Biochemist: A leucine just past two consecutive prolines marks this site on a winged helix family transcriptional regulator from Lysobacter.

The target sequence is: MGDLTLRTMTCPDPPLLVFDDIAIDLNGRRLLRAGEEQPLDPRAFAVLCLLARSPGQVFSPEEILDEVWGHRRVPPGAVGQIVGVLRAALGDDVHQPRYLHAVRGYGYRFDRPDG

The starting 68-residue minibinder is: SRAEYIRRLFERLKREIEEEGRELPDYRDYVVRELRRLYEKGASAEALRRYARAAKMALRYLRRRANQ

Structural biologist: It meets the target's strands and loops with helices 2 and 3. All the structures and binding effects we discuss are computed, not measured.

Biochemist: Binder V31, in helix 2, grazes target L16 and V18, while A58, in helix 3, grazes target L16, A23 and L32. Is V31R with A58L deleterious to binding?

Structural biologist: Yes, severely, by prediction. No reliable pose emerges. Crowding is plausible, but neither replacement can be blamed alone.

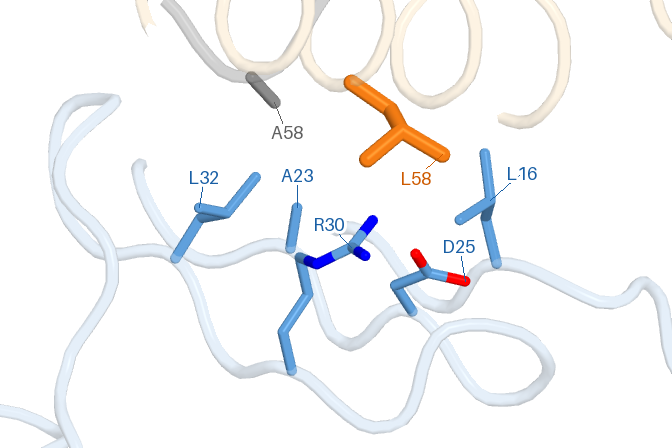
A58L near target L16, A23, D25, R30 and L32, with the old side chain gray, the new one orange and target residues blue. In every panel, a dashed line is a polar contact in that particular model; some don't hold up in repeat predictions, and the text doesn't count them.

Biochemist: Binder D26 skims target P15, and Y61 rests on target R30 and L32, hydrogen-bonding to E37. Does D26E with Y61R leave binding intact?

Structural biologist: No, predicted binding is badly impaired. E26 presses against target P15. R61 keeps target L32 and bonds to the G35 backbone, but loses R30 and E37. Losing the ring may be the cost, though other contacts also loosen.

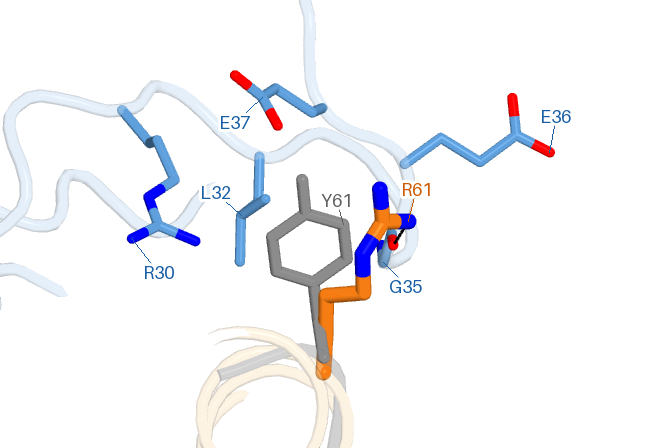
Y61R beside target R30, L32, G35 and E37.

Biochemist: If we swap in D26A and A58P at those lightly touching positions, does the binder hold on differently?

Structural biologist: Yes, it is expected to lose much of its hold. Its placement is uncertain; proline may disrupt helix 3.

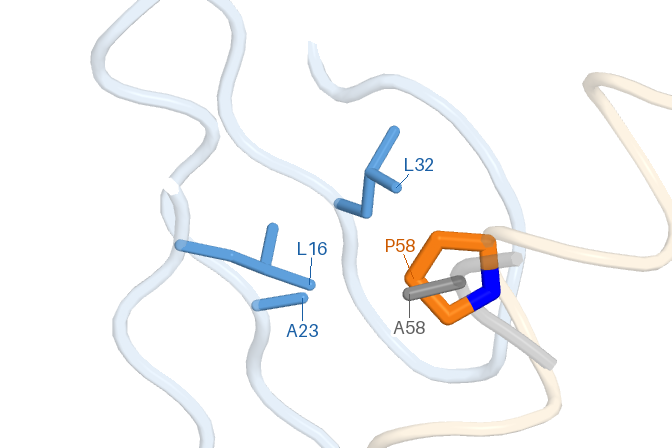
A58P overlaid on the earlier pose, near target L16, A23 and L32.

Biochemist: Binder Y30, in helix 2, covers target P14, P15 and L16. Is Y30L deleterious?

Structural biologist: Yes, strongly so in the model, with no dependable pose. Aromatic rings stack well on prolines, which leucine presumably cannot reproduce.

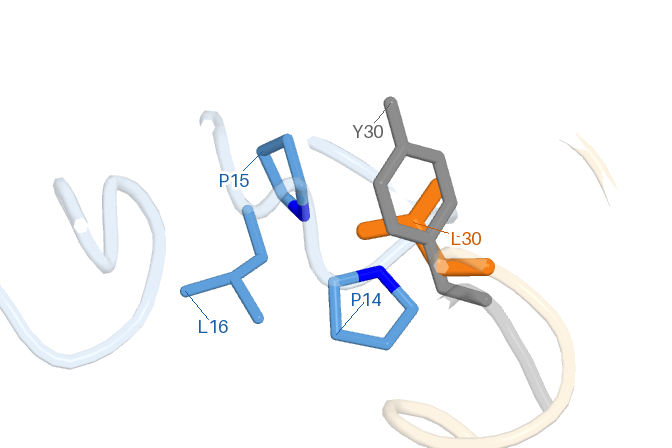
Y30L beside target P14, P15 and L16.

Biochemist: Along helix 3, R50 lies against target D20 and R65 brushes target E37. Does R50K with R65K leave binding intact?

Structural biologist: Yes, and predicted binding improves, making this variant the incumbent, the design we build on. K50 forms a salt bridge with target D20, while K65 remains peripheral. The bridge is the likelier cause, though it isn't isolated.

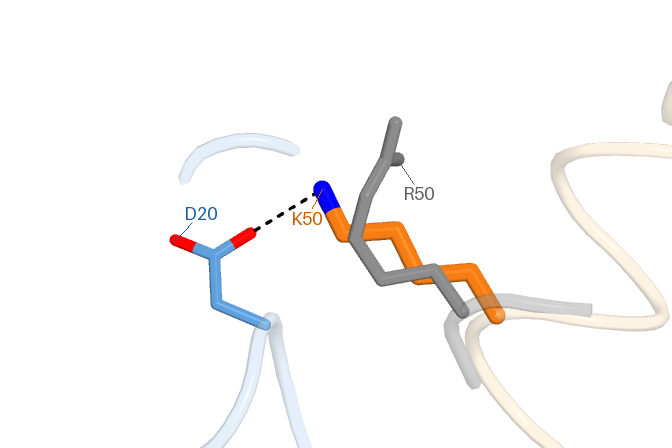
R50K beside target D20.

Biochemist: Binder A54, in helix 3, hardly reaches target V18 and D20. With A54T, does the hold change?

Structural biologist: Yes, it is predicted to hold better, and T54 stays. Threonine fits against target V18, D20 and D21 and hydrogen-bonds to the D20 backbone. Its methyl and hydroxyl seem to suit this mixed surface, although binder Y27 slips off target N27.

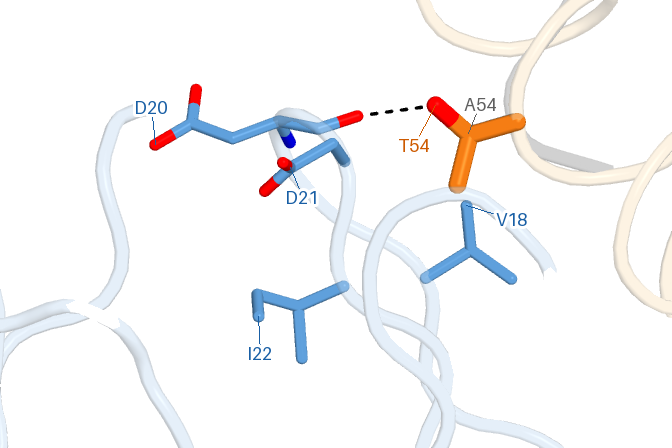
A54T among target V18, D20, D21 and I22.

Biochemist: Binder L62 contacts target D25 and R30, and D26 still skims target P15. Is D26E with L62I deleterious?

Structural biologist: No, it is computed to be advantageous, and both join the incumbent. The longer E26 reaches target P15 and hydrogen-bonds to N27, while I62 keeps target D25. Binder Y27 and Y61 settle against target N27 and R30, respectively. Either replacement could be responsible.

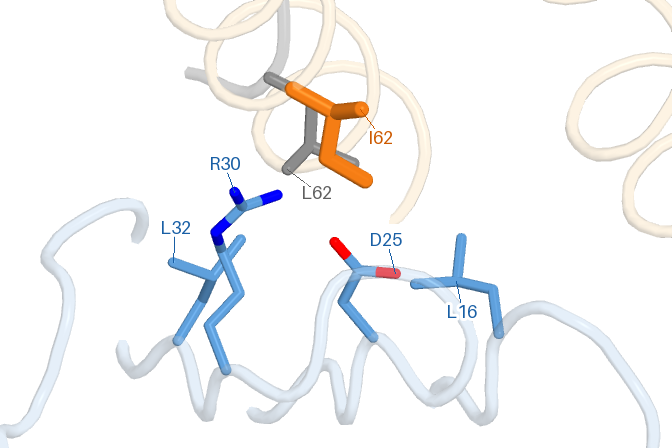
L62I near target L16, D25, R30 and L32.

Biochemist: Binder Y27 touches target P15, L16, D25 and N27, bonding to D25. T54 now meets target V18, D21, I22 and the D20 backbone. Does Y27Q with T54Q leave binding intact?

Structural biologist: No, modelled binding drops sharply. Q27 retains only target P15 and L16, and Q54 lies on target D20 and D21. Both positions lose their hydrogen bonds, which probably contributes.

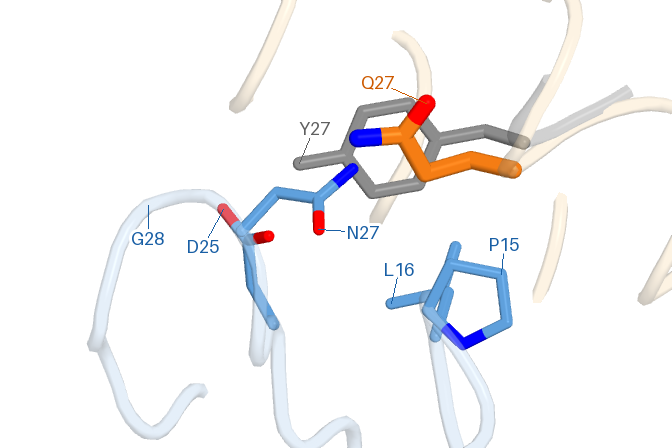
Y27Q beside target P15, L16, D25 and N27.

Biochemist: Binder A55 grazes target V18, and A58 now sits against target L16. With A55Q and A58I, is the hold different?

Structural biologist: Yes, far weaker by prediction. Without a trustworthy pose, I can only suspect that larger side chains push helix 3 away.

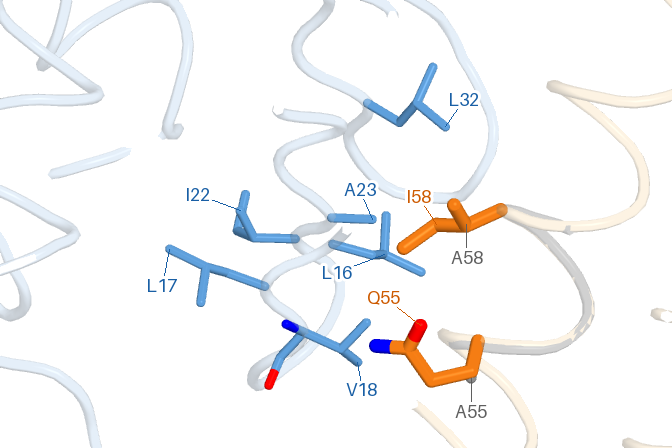
A58I and A55Q overlaid on the earlier pose, near target L16, V18, A23 and L32.

Biochemist: Is A58S with Y61W deleterious, given alanine's contact with target L16 and tyrosine's with target R30, L32 and E37?

Structural biologist: Yes, predicted binding is worse. S58 leaves target L16 and only brushes A23 and L32. W61 keeps tyrosine's neighbours but lacks its hydrogen bond to target E37. Either loss could matter.

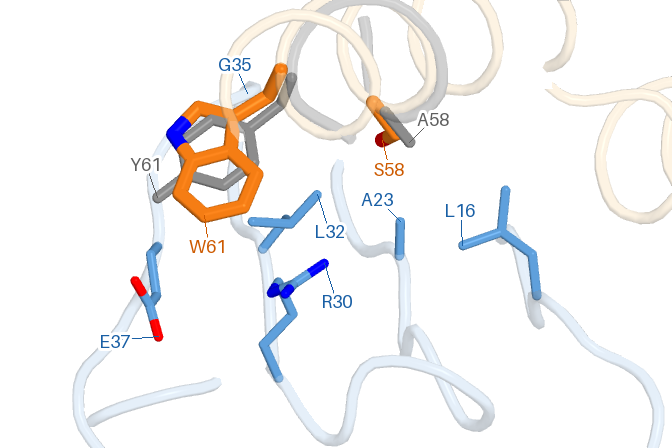
Y61W and A58S near target L16, A23, R30, L32 and E37.

Biochemist: Binder E26 engages target P15 and N27, and Y51, in helix 3, covers target V18. Does E26R with Y51L leave binding intact?

Structural biologist: No, it is expected to suffer greatly. No credible pose emerges, so contacts cannot separate the charge reversal from the lost ring.

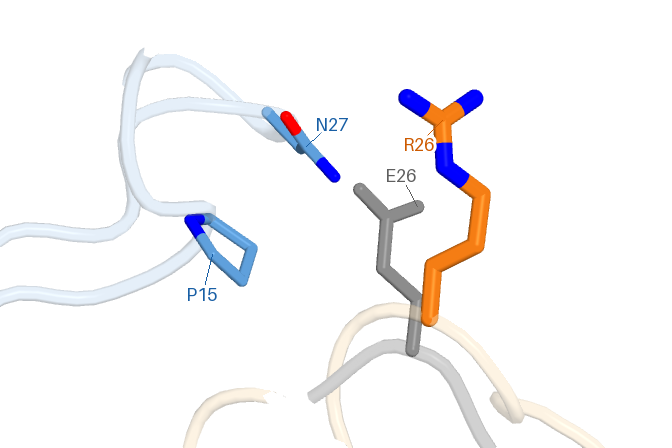
E26R overlaid on the earlier pose, near target P15 and N27.

Biochemist: Suppose Y27H and A58S replace the tyrosine bonded to target D25 and the alanine against target L16. Does the binder hold differently?

Structural biologist: Yes, its computed hold is much poorer. H27 still bonds to target D25 and touches P15, L16 and N27, but fits less closely against D25. S58 again leaves target L16. These modest shifts don't fully explain so large a drop.

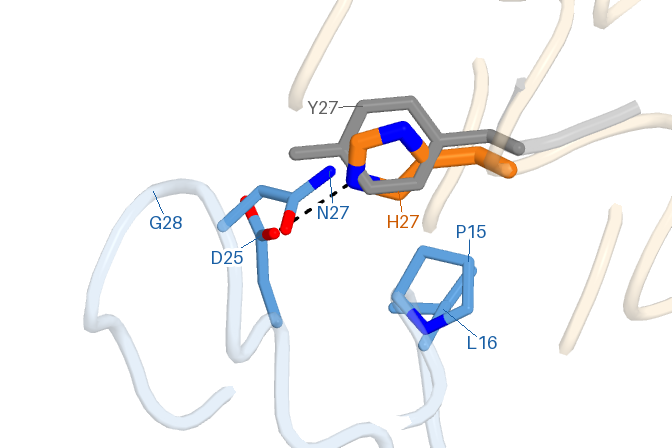
Y27H beside target P15, L16, D25 and N27.

Biochemist: Binder T54 bonds to the target's D20 backbone, and I62 touches target D25. Is reverting both, with T54A and I62L, deleterious?

Structural biologist: Yes, heavily, in the prediction. A54 loses the bond and its snug fit, while L62 shifts to target R30. That agrees with threonine's earlier benefit, though position 62 may contribute.

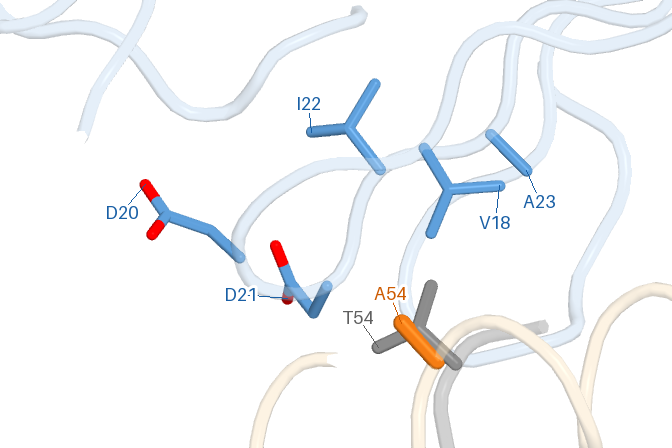
T54A among target V18, D20, D21 and I22.

Biochemist: Does A58Y with I62N, at the contacts with target L16 and D25 respectively, leave binding intact?

Structural biologist: No, predicted binding is far worse. Yet Y58 spans target L16, A23, D25 and L32, bonding to D25 and R30, and N62 bonds to target D25. Binder Y27 loses target N27, and Y61 loses target R30, so the new contacts may come at their neighbours' expense.

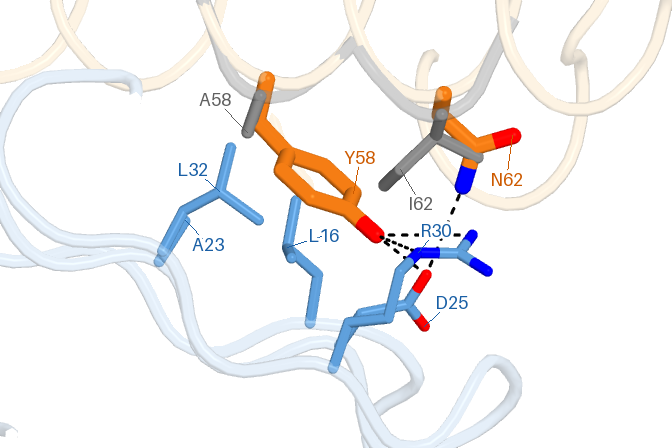
A58Y and I62N near target L16, A23, D25, R30 and L32.

Biochemist: Binder V31 and A55 lightly touch target L16 and V18, respectively. With V31R and A55K, does the hold change?

Structural biologist: Yes, the model shows a major loss and no convincing pose. Long, charged side chains probably fit poorly against those hydrophobic residues.

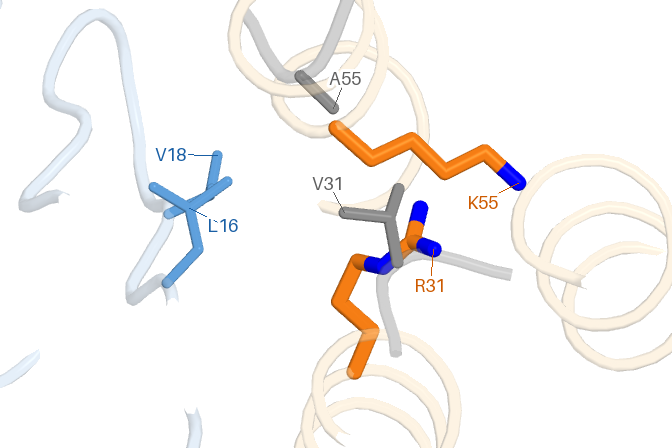
A55K and V31R near target L16 and V18.

Biochemist: Binder M57, in helix 3, lies on the target's A34 and G35 loop, and E26 meets target P15 and N27. Is E26D with M57R deleterious?

Structural biologist: No, it is predicted to be about neutral, and the incumbent stays. D26 loses the bond to target N27 and only skims P15, while R57 scarcely reaches the loop. Those contacts appear dispensable, unless binder A55 settling onto target V18 compensates.

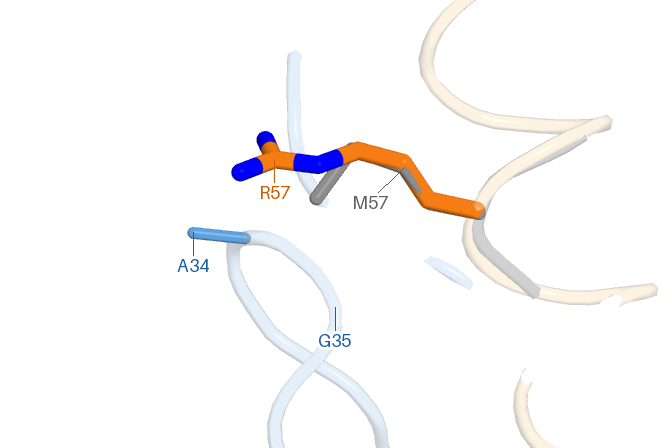
M57R beside target A34 and G35.

Biochemist: Which design comes out best overall?

Structural biologist: The incumbent carrying D26E, R50K, A54T, L62I and R65K. It is predicted to bind far better than the start, with a confidently modelled interface.

Its sequence is: SRAEYIRRLFERLKREIEEEGRELPEYRDYVVRELRRLYEKGASAEALRKYARTAKMALRYIRRKANQ

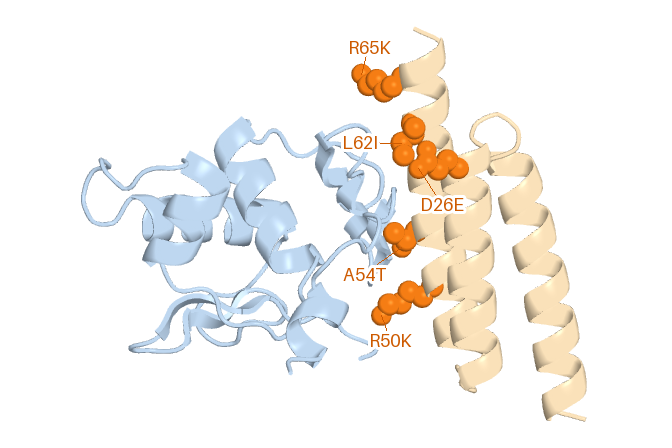
The final complex, with the target pale blue, the binder pale orange and side chains differing from the start as orange spheres.

Biochemist: So what does this target want from a binder?

Structural biologist: The predictions favor tyrosines: Y30 over target P14 and P15, Y27 bonded to target D25, Y51 on target V18, and Y61 across target R30 and L32, bonded to E37. Only Y30 is supported by a lone replacement.

They also favor threonine at binder position 54 for the target's D20 backbone, lysine at 50 for that aspartate's charge, and isoleucine at 62 against target D25, with the clearest evidence for threonine. Binder positions 26 and 57 look more tolerant.

Facing target L16 and V18, the preference is for compact, nonpolar binder residues: V31, A55 and A58. Although those changed only in paired replacements, the predictions argue against long polar or charged side chains at 31 and 55, and against bulk, proline or serine at 58.